Client: The target is a bacterial plasmid stabilization protein, or possibly one domain of it: MRLVITEKAEKDLAGLDRRTSQRIRDAFDVMITNVNMVDLKKLKGTRDRWRLRVGDYRVLLQIVGDEATVYALRVKHRKEAYK

The starting binder is a nanobody: QVQLQESGGGLVQAGGSLTLSCAVSGLTISNKTMGWFRQAPGKEREFVAAINMSGGNTYYTDSVKGRFTISRDNAKNTVFLQMNSLKPEDTAVYYCAASRYMIFSRNYRASDFAYWGQGTQVTVSS

A model of the two together, with the target as the first chain:
Amino acid sequence: MRLVITEKAEKDLAGLDRRTSQRIRDAFDVMITNVNMVDLKKLKGTRDRWRLRVGDYRVLLQIVGDEATVYALRVKHRKEAYK
Amino acid sequence: QVQLQESGGGLVQAGGSLTLSCAVSGLTISNKTMGWFRQAPGKEREFVAAINMSGGNTYYTDSVKGRFTISRDNAKNTVFLQMNSLKPEDTAVYYCAASRYMIFSRNYRASDFAYWGQGTQVTVSS
Repeated sequence: MRLVITEKAEKDLAGLDRRTSQRIRDAFDVMITNVNMVDLKKLKGTRDRWRLRVGDYRVLLQIVGDEATVYALRVKHRKEAYK
Repeated sequence: QVQLQESGGGLVQAGGSLTLSCAVSGLTISNKTMGWFRQAPGKEREFVAAINMSGGNTYYTDSVKGRFTISRDNAKNTVFLQMNSLKPEDTAVYYCAASRYMIFSRNYRASDFAYWGQGTQVTVSS
């Protein structure tokens, strides 16, 4: 498994304080090492979208085909994720 | 423009140590995957090590695990490769590389990296 942080997700992370951004990046490392150690849910009504939960933050993920490539698309606070 | 400049290569006896440095300009490394690759004569460029964050998220090819350590100093925009217990088979040109966006992987490839240095020669004599 590999995870690529997209430009939009990098911009989202840059808007967070350093400790929060680091915690989310650490969760990416945990996920690619052992996917069972992270809070990951498939989003209903989508073919390839998933959500990673890290504290009060939600990371929108896209899993591409059989190559096991994951894109981190957006990083949002749970209060903002409803819009 | 983006420039990656390696230094610290040279000739060393088997069992010895070297520290490679990679000074980066035109690009801030803090949100990039930084890596080292090497190429021996007649062989394809191969992955050596990668680092995503200071103090963690490091990855090594099996043949260098326990002997090489990649590190980064974001304040100095510099990446290092500490090479201990060097062997003749470590002889190669070593290249510093940077990704466009940070990548988390257990199998880094040269195609994951957008920016490359010119290389520094490491020669390990028996």

Where does it sit?

Consultant: On the target's N-terminal strand, around Arg2 to Ile5, and a helical face running from Gln22 to Thr33. The binder's CDR3 loop pairs with the strand and reaches the helix, which CDR2 also meets. Numbering is sequential along each chain, not by an antibody scheme. Every structure and outcome here is computed, and none is measured.

Client: The first round changes the binder's tyrosine 101 to leucine, in CDR3. How does it stack up against the starting design?

Consultant: Ahead in predicted binding, so it becomes the running best. Tyrosine hydrogen-bonds to the target's Glu7, whereas leucine packs against the target's Val4, a contact the binder's Ile103 loses. A nonpolar partner for that valine seems to outweigh the hydrogen bond.

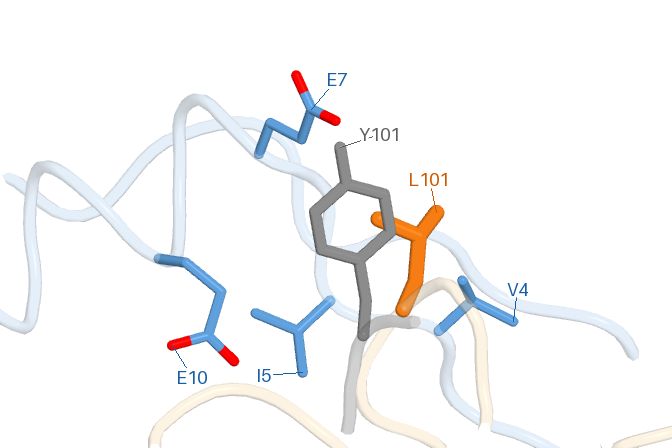
Tyrosine 101 to leucine near the target's Val4 and Glu7, with the old side chain gray, the new one orange and target residues blue. Each close-up shows one of several predicted models, with close polar atoms joined by dashes; a bond that most other predictions lack is treated as absent in the text.

Client: Does leucine 101 to isoleucine with arginine 106 to glutamine, both in CDR3, gain or lose affinity?

Consultant: It loses a great deal of predicted affinity. Isoleucine meets the target's Ile5 instead of Val4, and the binder's Met102 loses its packing on Ile5. Glutamine still touches the target's Ile32 but lacks arginine's hydrogen bond to Thr33. Either substitution could be responsible.

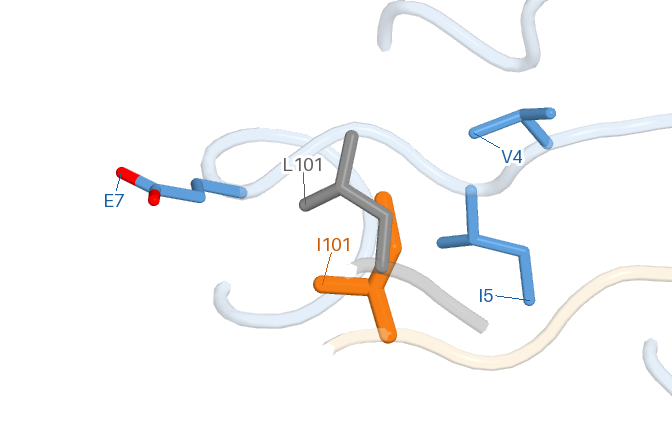
Leucine 101 to isoleucine, with the target's Val4, Ile5 and Glu7.

Client: Does serine 54 to threonine in CDR2, plus aspartate 112 to glycine in CDR3, impair binding?

Consultant: Yes, predicted binding is badly impaired. Serine only grazes the target's Gln22, and threonine makes no lasting contact. Glycine gives up the salt bridge to the target's Arg2, the likelier cause, though the pair cannot establish that.

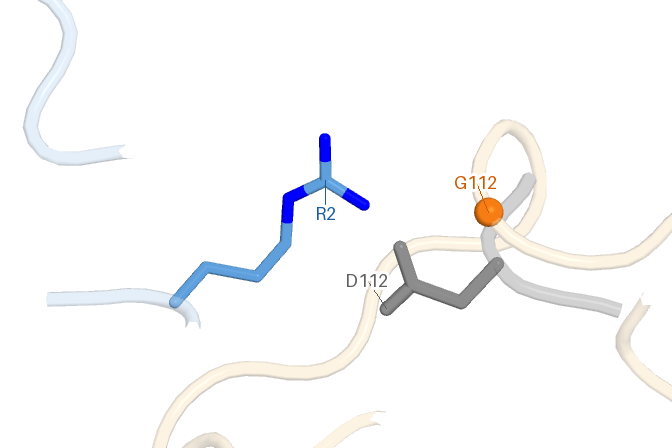
Aspartate 112 to glycine, with the target's Arg2.

Client: I need something at least as good as the running best. Does asparagine 57 to arginine, in CDR2, clear that bar?

Consultant: No, it is predicted to fall short. Asparagine brushes the target's Gln22, Arg25, Asp26 and Asp29. Arginine lies against Asp29 without forming a salt bridge, and its charge may sit poorly near Arg25.

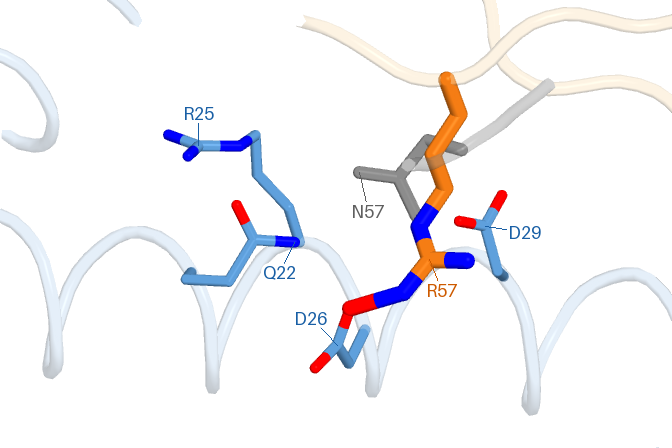
Asparagine 57 to arginine, with the target's Gln22, Arg25, Asp26 and Asp29.

Client: How does tyrosine 59 to asparagine, also in CDR2, compare?

Consultant: Roughly level in the prediction, so the running best stays. The hydrogen bond to the target's Asp29 disappears with nothing replacing it, suggesting that it contributes little.

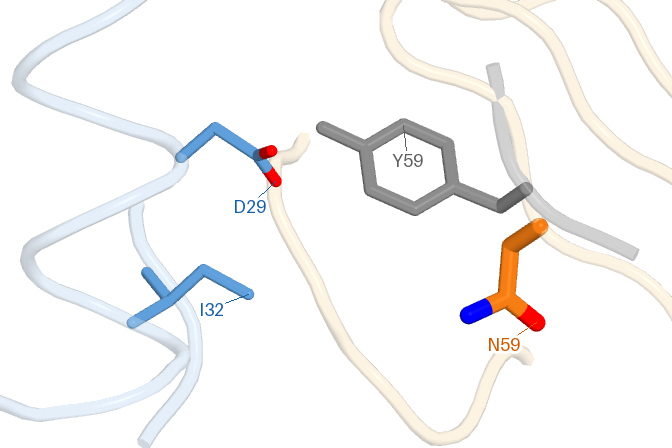
Tyrosine 59 to asparagine, with the target's Asp29 and Ile32.

Client: Does serine 105 to phenylalanine, in CDR3, gain or lose affinity?

Consultant: Neither; computed affinity is about the same, and serine stays. It skims the target's Met1, Arg2 and Ile32, while the ring rests on Met1 and Arg2. There seems to be room for bulk, but little reward.

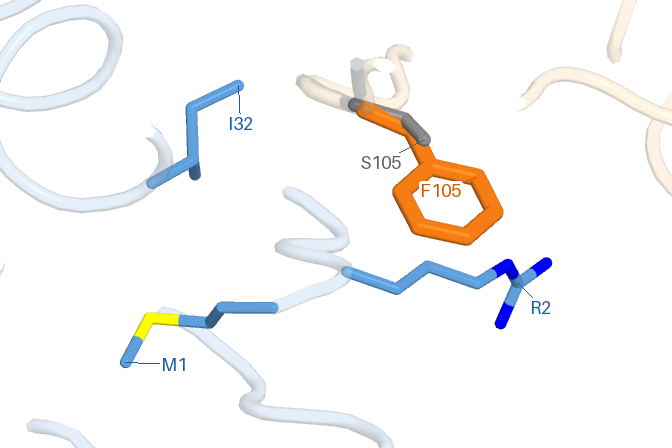
Serine 105 to phenylalanine, with the target's Met1, Arg2 and Ile32.

Client: Does tyrosine 59 to glycine impair binding?

Consultant: No, predicted binding is left intact, though unimproved. The bond to the target's Asp29 goes again, while the binder's Arg106 adds packing on the target's Thr33. Even removing this side chain appears tolerable.

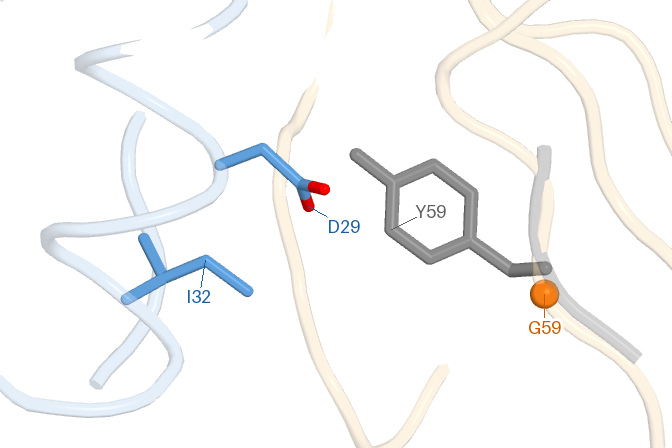
Tyrosine 59 to glycine, with the target's Asp29 and Ile32.

Client: Does tyrosine 59 to histidine meet the standard of the running best?

Consultant: Yes, it is expected to match it. The smaller ring only just reaches the target's Asp29, without the hydrogen bond. Tyrosine stays, although the position looks permissive.

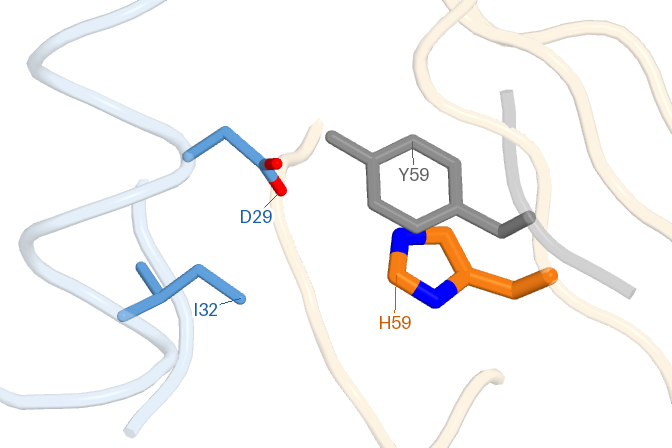
Tyrosine 59 to histidine, with the target's Asp29 and Ile32.

Client: Where does aspartate 112 to leucine stand against the running best?

Consultant: Behind it in modelled binding. Leucine touches the target's Arg2 but cannot pair with its charge, and the binder's Phe104 loses packing on the target's Leu3. Nonpolar contact seems a poor replacement for this salt bridge.

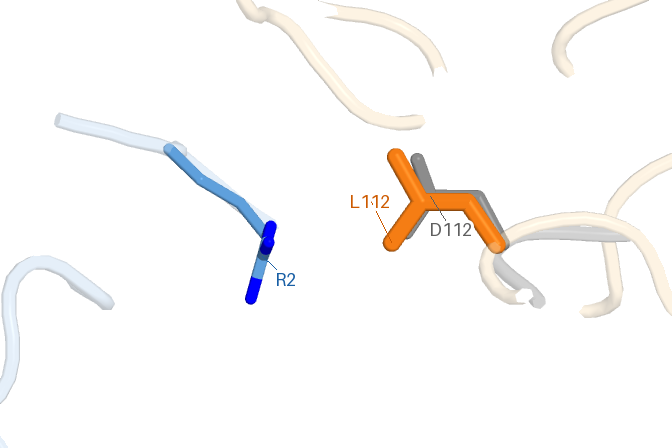
Aspartate 112 to leucine, with the target's Arg2.

Client: What happens to affinity with asparagine 57 to glutamate and, in CDR3, phenylalanine 104 to asparagine?

Consultant: Predicted affinity drops sharply, and no reliable pose emerges, so the new contacts are unknown. In the running best, Asn57 barely meets the helix, while Phe104 bonds backbone to backbone with the target's Leu3 and packs against Leu3, Ile5, Arg25, Phe28, Asp29 and Ile32. A small polar residue plausibly cannot fill that largely hydrophobic space, but both positions change together.

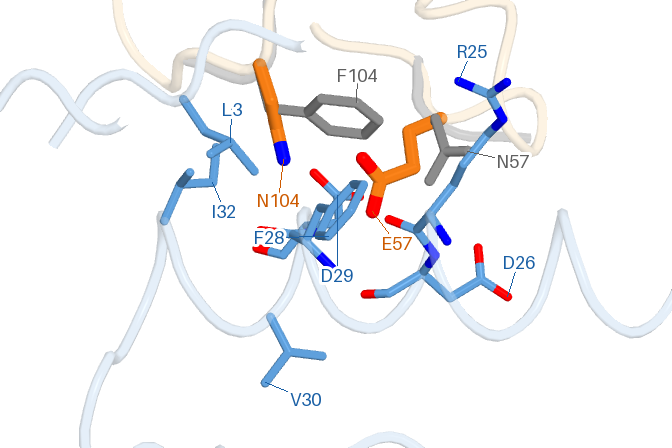
Phenylalanine 104 to asparagine and asparagine 57 to glutamate, laid onto the earlier design's pose, near the target's Leu3, Arg25, Phe28, Asp29 and Ile32.

Client: Is binding impaired by isoleucine 103 to glutamine with arginine 106 to tyrosine, both in CDR3?

Consultant: Yes, severely in the prediction, again without a trustworthy pose. Ile103 lightly touches the target's Arg2, Leu3 and Val4, while Arg106 lies on Ile32 and hydrogen-bonds to Thr33. A rigid ring may not reproduce arginine's flexible reach, but the two effects cannot be separated.

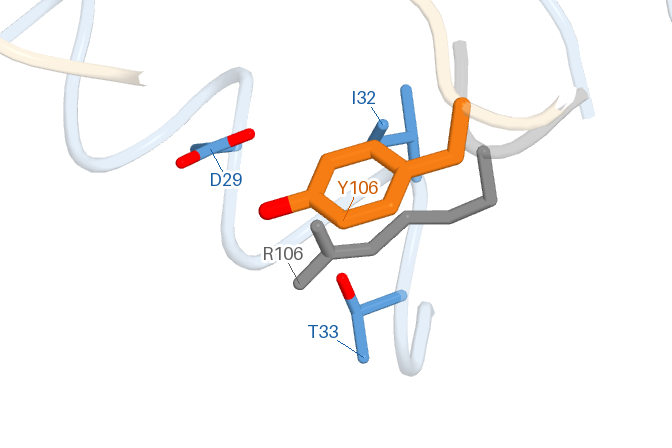
Arginine 106 to tyrosine, laid onto the earlier design's pose, with the target's Asp29, Ile32 and Thr33.

Client: Does asparagine 57 to glutamate alone clear the bar?

Consultant: Yes, it is predicted to match the running best, which stays. Glutamate packs on the target's Arg25, while the binder's Met53 loses that contact and its Phe104 loses the target's Asp29. This points to the Phe104 substitution as the main trouble in the earlier pair.

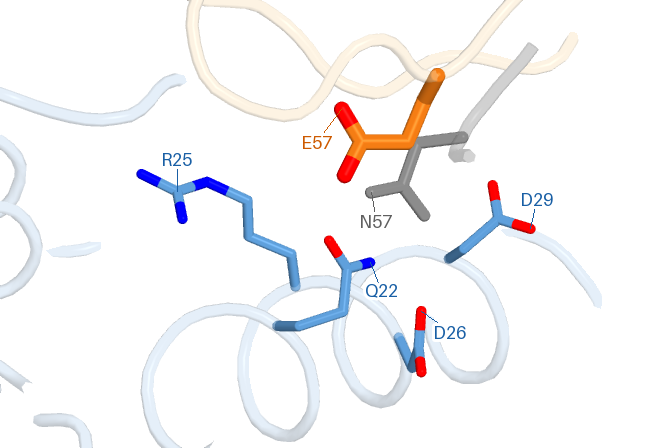
Asparagine 57 to glutamate, with the target's Gln22, Arg25, Asp26 and Asp29.

Client: How does asparagine 57 to tyrosine stack up?

Consultant: Ahead in predicted binding, making it the new running best. Where asparagine only brushes the helix, tyrosine lies across the target's Arg25, Asp26 and Asp29 and hydrogen-bonds to both the side chain and backbone of Asp26. A broad, uncharged ring with a hydroxyl seems to suit this mixed-charge surface. The binder's Arg106 also gains packing on the target's Thr33, while its Phe104 loses packing on Leu3.

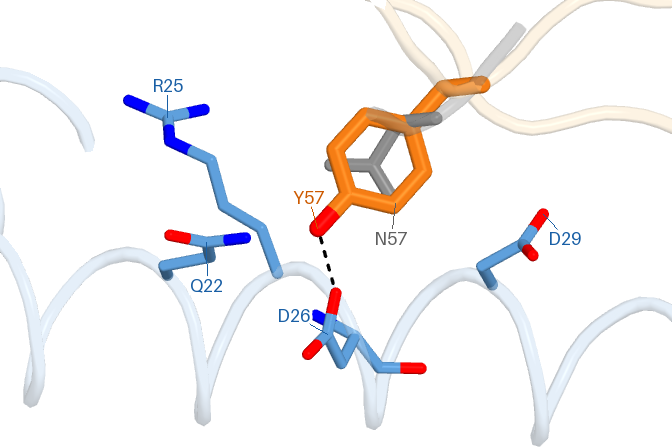
Asparagine 57 to tyrosine, with the target's Gln22, Arg25, Asp26 and Asp29.

Client: Does aspartate 112 to glutamate gain or lose affinity?

Consultant: It loses predicted affinity. The salt bridge to the target's Arg2 survives, with added packing, but the binder's Arg106 stops packing on the target's Thr33. Charge alone seems insufficient; the extra length may disturb the loop.

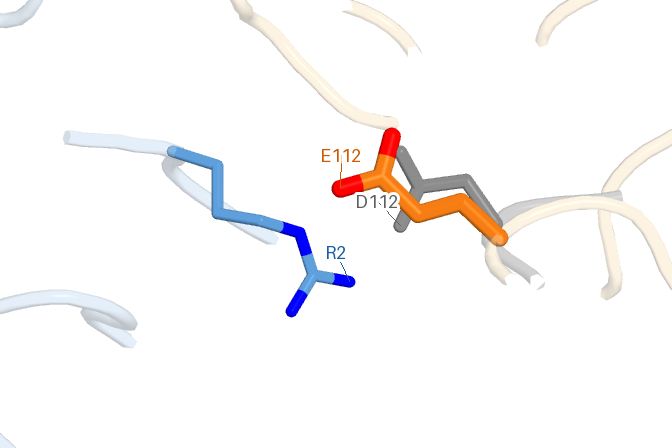
Aspartate 112 to glutamate, with the target's Arg2.

Client: Does phenylalanine 104 to isoleucine impair binding?

Consultant: Yes, the computed loss is large. Isoleucine keeps the backbone bond to the target's Leu3 and packs on Leu3, Phe28, Asp29 and Ile32, but misses Ile5. The binder's Tyr57 loses the target's Arg25, though its Asn107 gains a backbone hydrogen bond to Arg2. A shorter, branched side chain probably fills the space between strand and helix poorly.

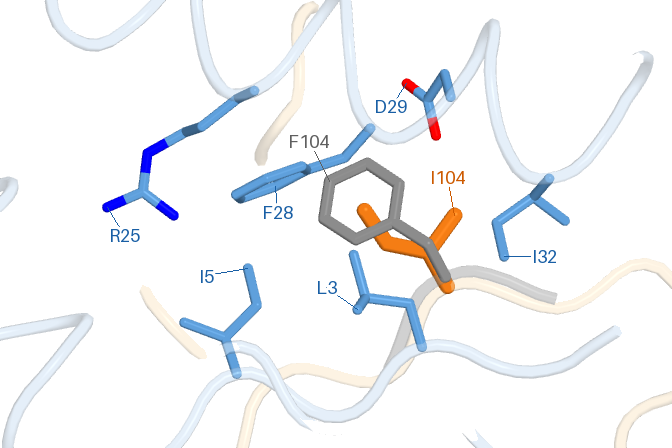
Phenylalanine 104 to isoleucine, with the target's Leu3, Ile5, Phe28, Asp29 and Ile32.

Client: Is methionine 53 to leucine, in CDR2, at least as good as the running best?

Consultant: Yes, the prediction has them level, and methionine stays. Both nonpolar side chains rest on the target's Arg25. The binder's Tyr57 adds a hydrogen bond to the target's Gln22, without evident benefit.

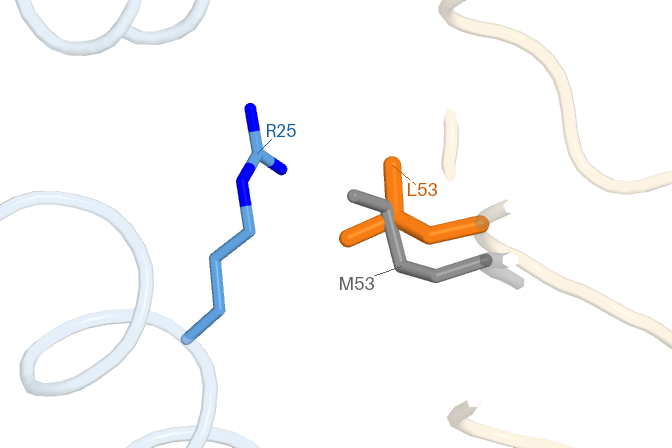
Methionine 53 to leucine, with the target's Arg25.

Client: How does phenylalanine 104 to leucine compare?

Consultant: It is predicted to trail the running best. Leucine retains the backbone bond and the target's Ile5, Phe28 and Ile32, trading Asp29 for packing on Leu3, while the binder's Arg106 loses packing on Thr33. Keeping Ile5 may explain why it costs less than isoleucine, but the full ring seems to fit better.

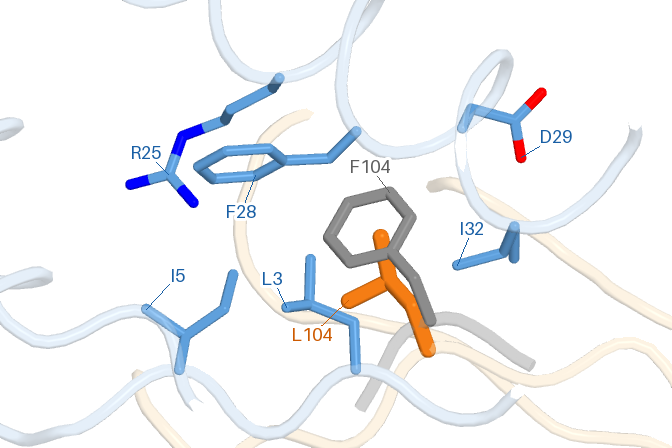
Phenylalanine 104 to leucine, with the target's Leu3, Ile5, Phe28, Asp29 and Ile32.

Client: Does serine 54 to glutamine with serine 105 to threonine gain or lose affinity?

Consultant: It gains predicted affinity, and both enter the running best. Position 54 has no stable target contact before or after. Threonine turns serine's glancing contacts into a hydrogen bond to the target's Met1 backbone and packing on Arg2. The binder's Ile103 and Asn107 also engage Arg2, and its Tyr59 reaches Ile32, while its Arg106 loses packing on Thr33. A closer fit to the strand may explain the gain, but neither substitution is isolated.

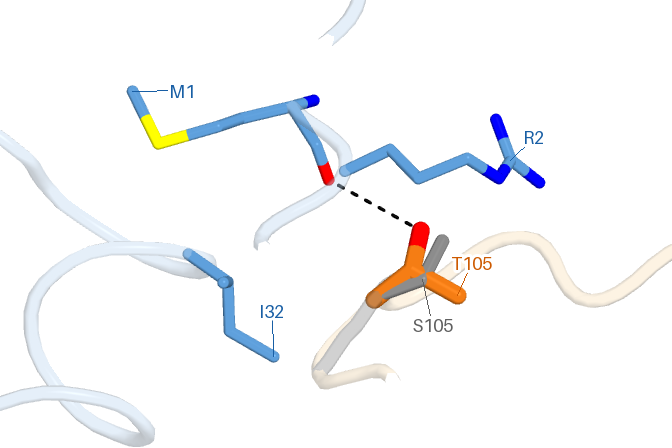
Serine 105 to threonine, with the target's Met1, Arg2 and Ile32.

Client: Does tyrosine 57 to glutamate impair binding?

Consultant: Yes, predicted binding is heavily impaired. Tyrosine's hydrogen bonds to the target's Gln22 and Asp26 vanish, as does its packing on Arg25 and Asp26, leaving only Asp29. The binder's Ile103 loses the target's Arg2, while its Phe104 regains Leu3. Glutamate earlier matched asparagine, so the loss probably reflects the missing tyrosine more than the added charge.

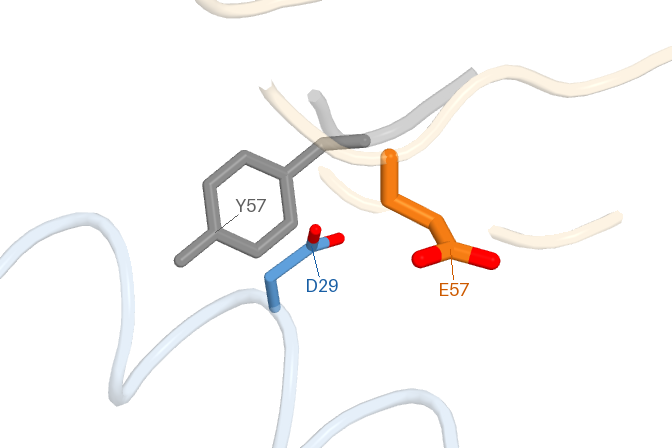
Tyrosine 57 to glutamate, with the old binder laid onto the new pose, beside the target's Asp29.

Client: Which design is best overall?

Consultant: The one carrying Gln54, Tyr57, Leu101 and Thr105. It is predicted to bind far better than the start, with a confidently modelled interface: QVQLQESGGGLVQAGGSLTLSCAVSGLTISNKTMGWFRQAPGKEREFVAAINMQGGYTYYTDSVKGRFTISRDNAKNTVFLQMNSLKPEDTAVYYCAASRLMIFTRNYRASDFAYWGQGTQVTVSS

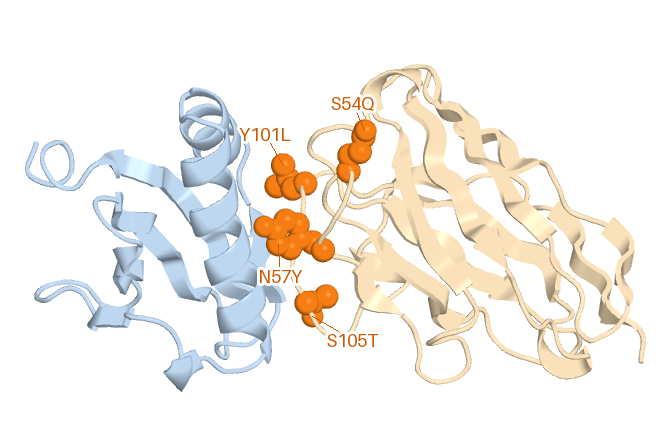
The whole final complex, with the target pale blue, the binder pale orange and side chains that differ from the start as orange spheres.

Client: What does this target want from a binder?

Consultant: The predictions favor a CDR3 paired with the target's strand through the backbones of the binder's Met102 and Phe104, with the Phe104 ring between strand and helix. They favor leucine at binder position 101 against the target's Val4, the short acid Asp112 against its Arg2, and tyrosine at 57 across its Arg25, Asp26 and Asp29. Threonine at 105 and arginine at 106 look worth keeping, though that evidence comes only from paired substitutions. Position 59 is tolerant, and 53 accepts methionine or leucine.

They disfavor smaller side chains at 104, lengthening or neutralizing Asp112, and replacing Tyr57 with a charged residue.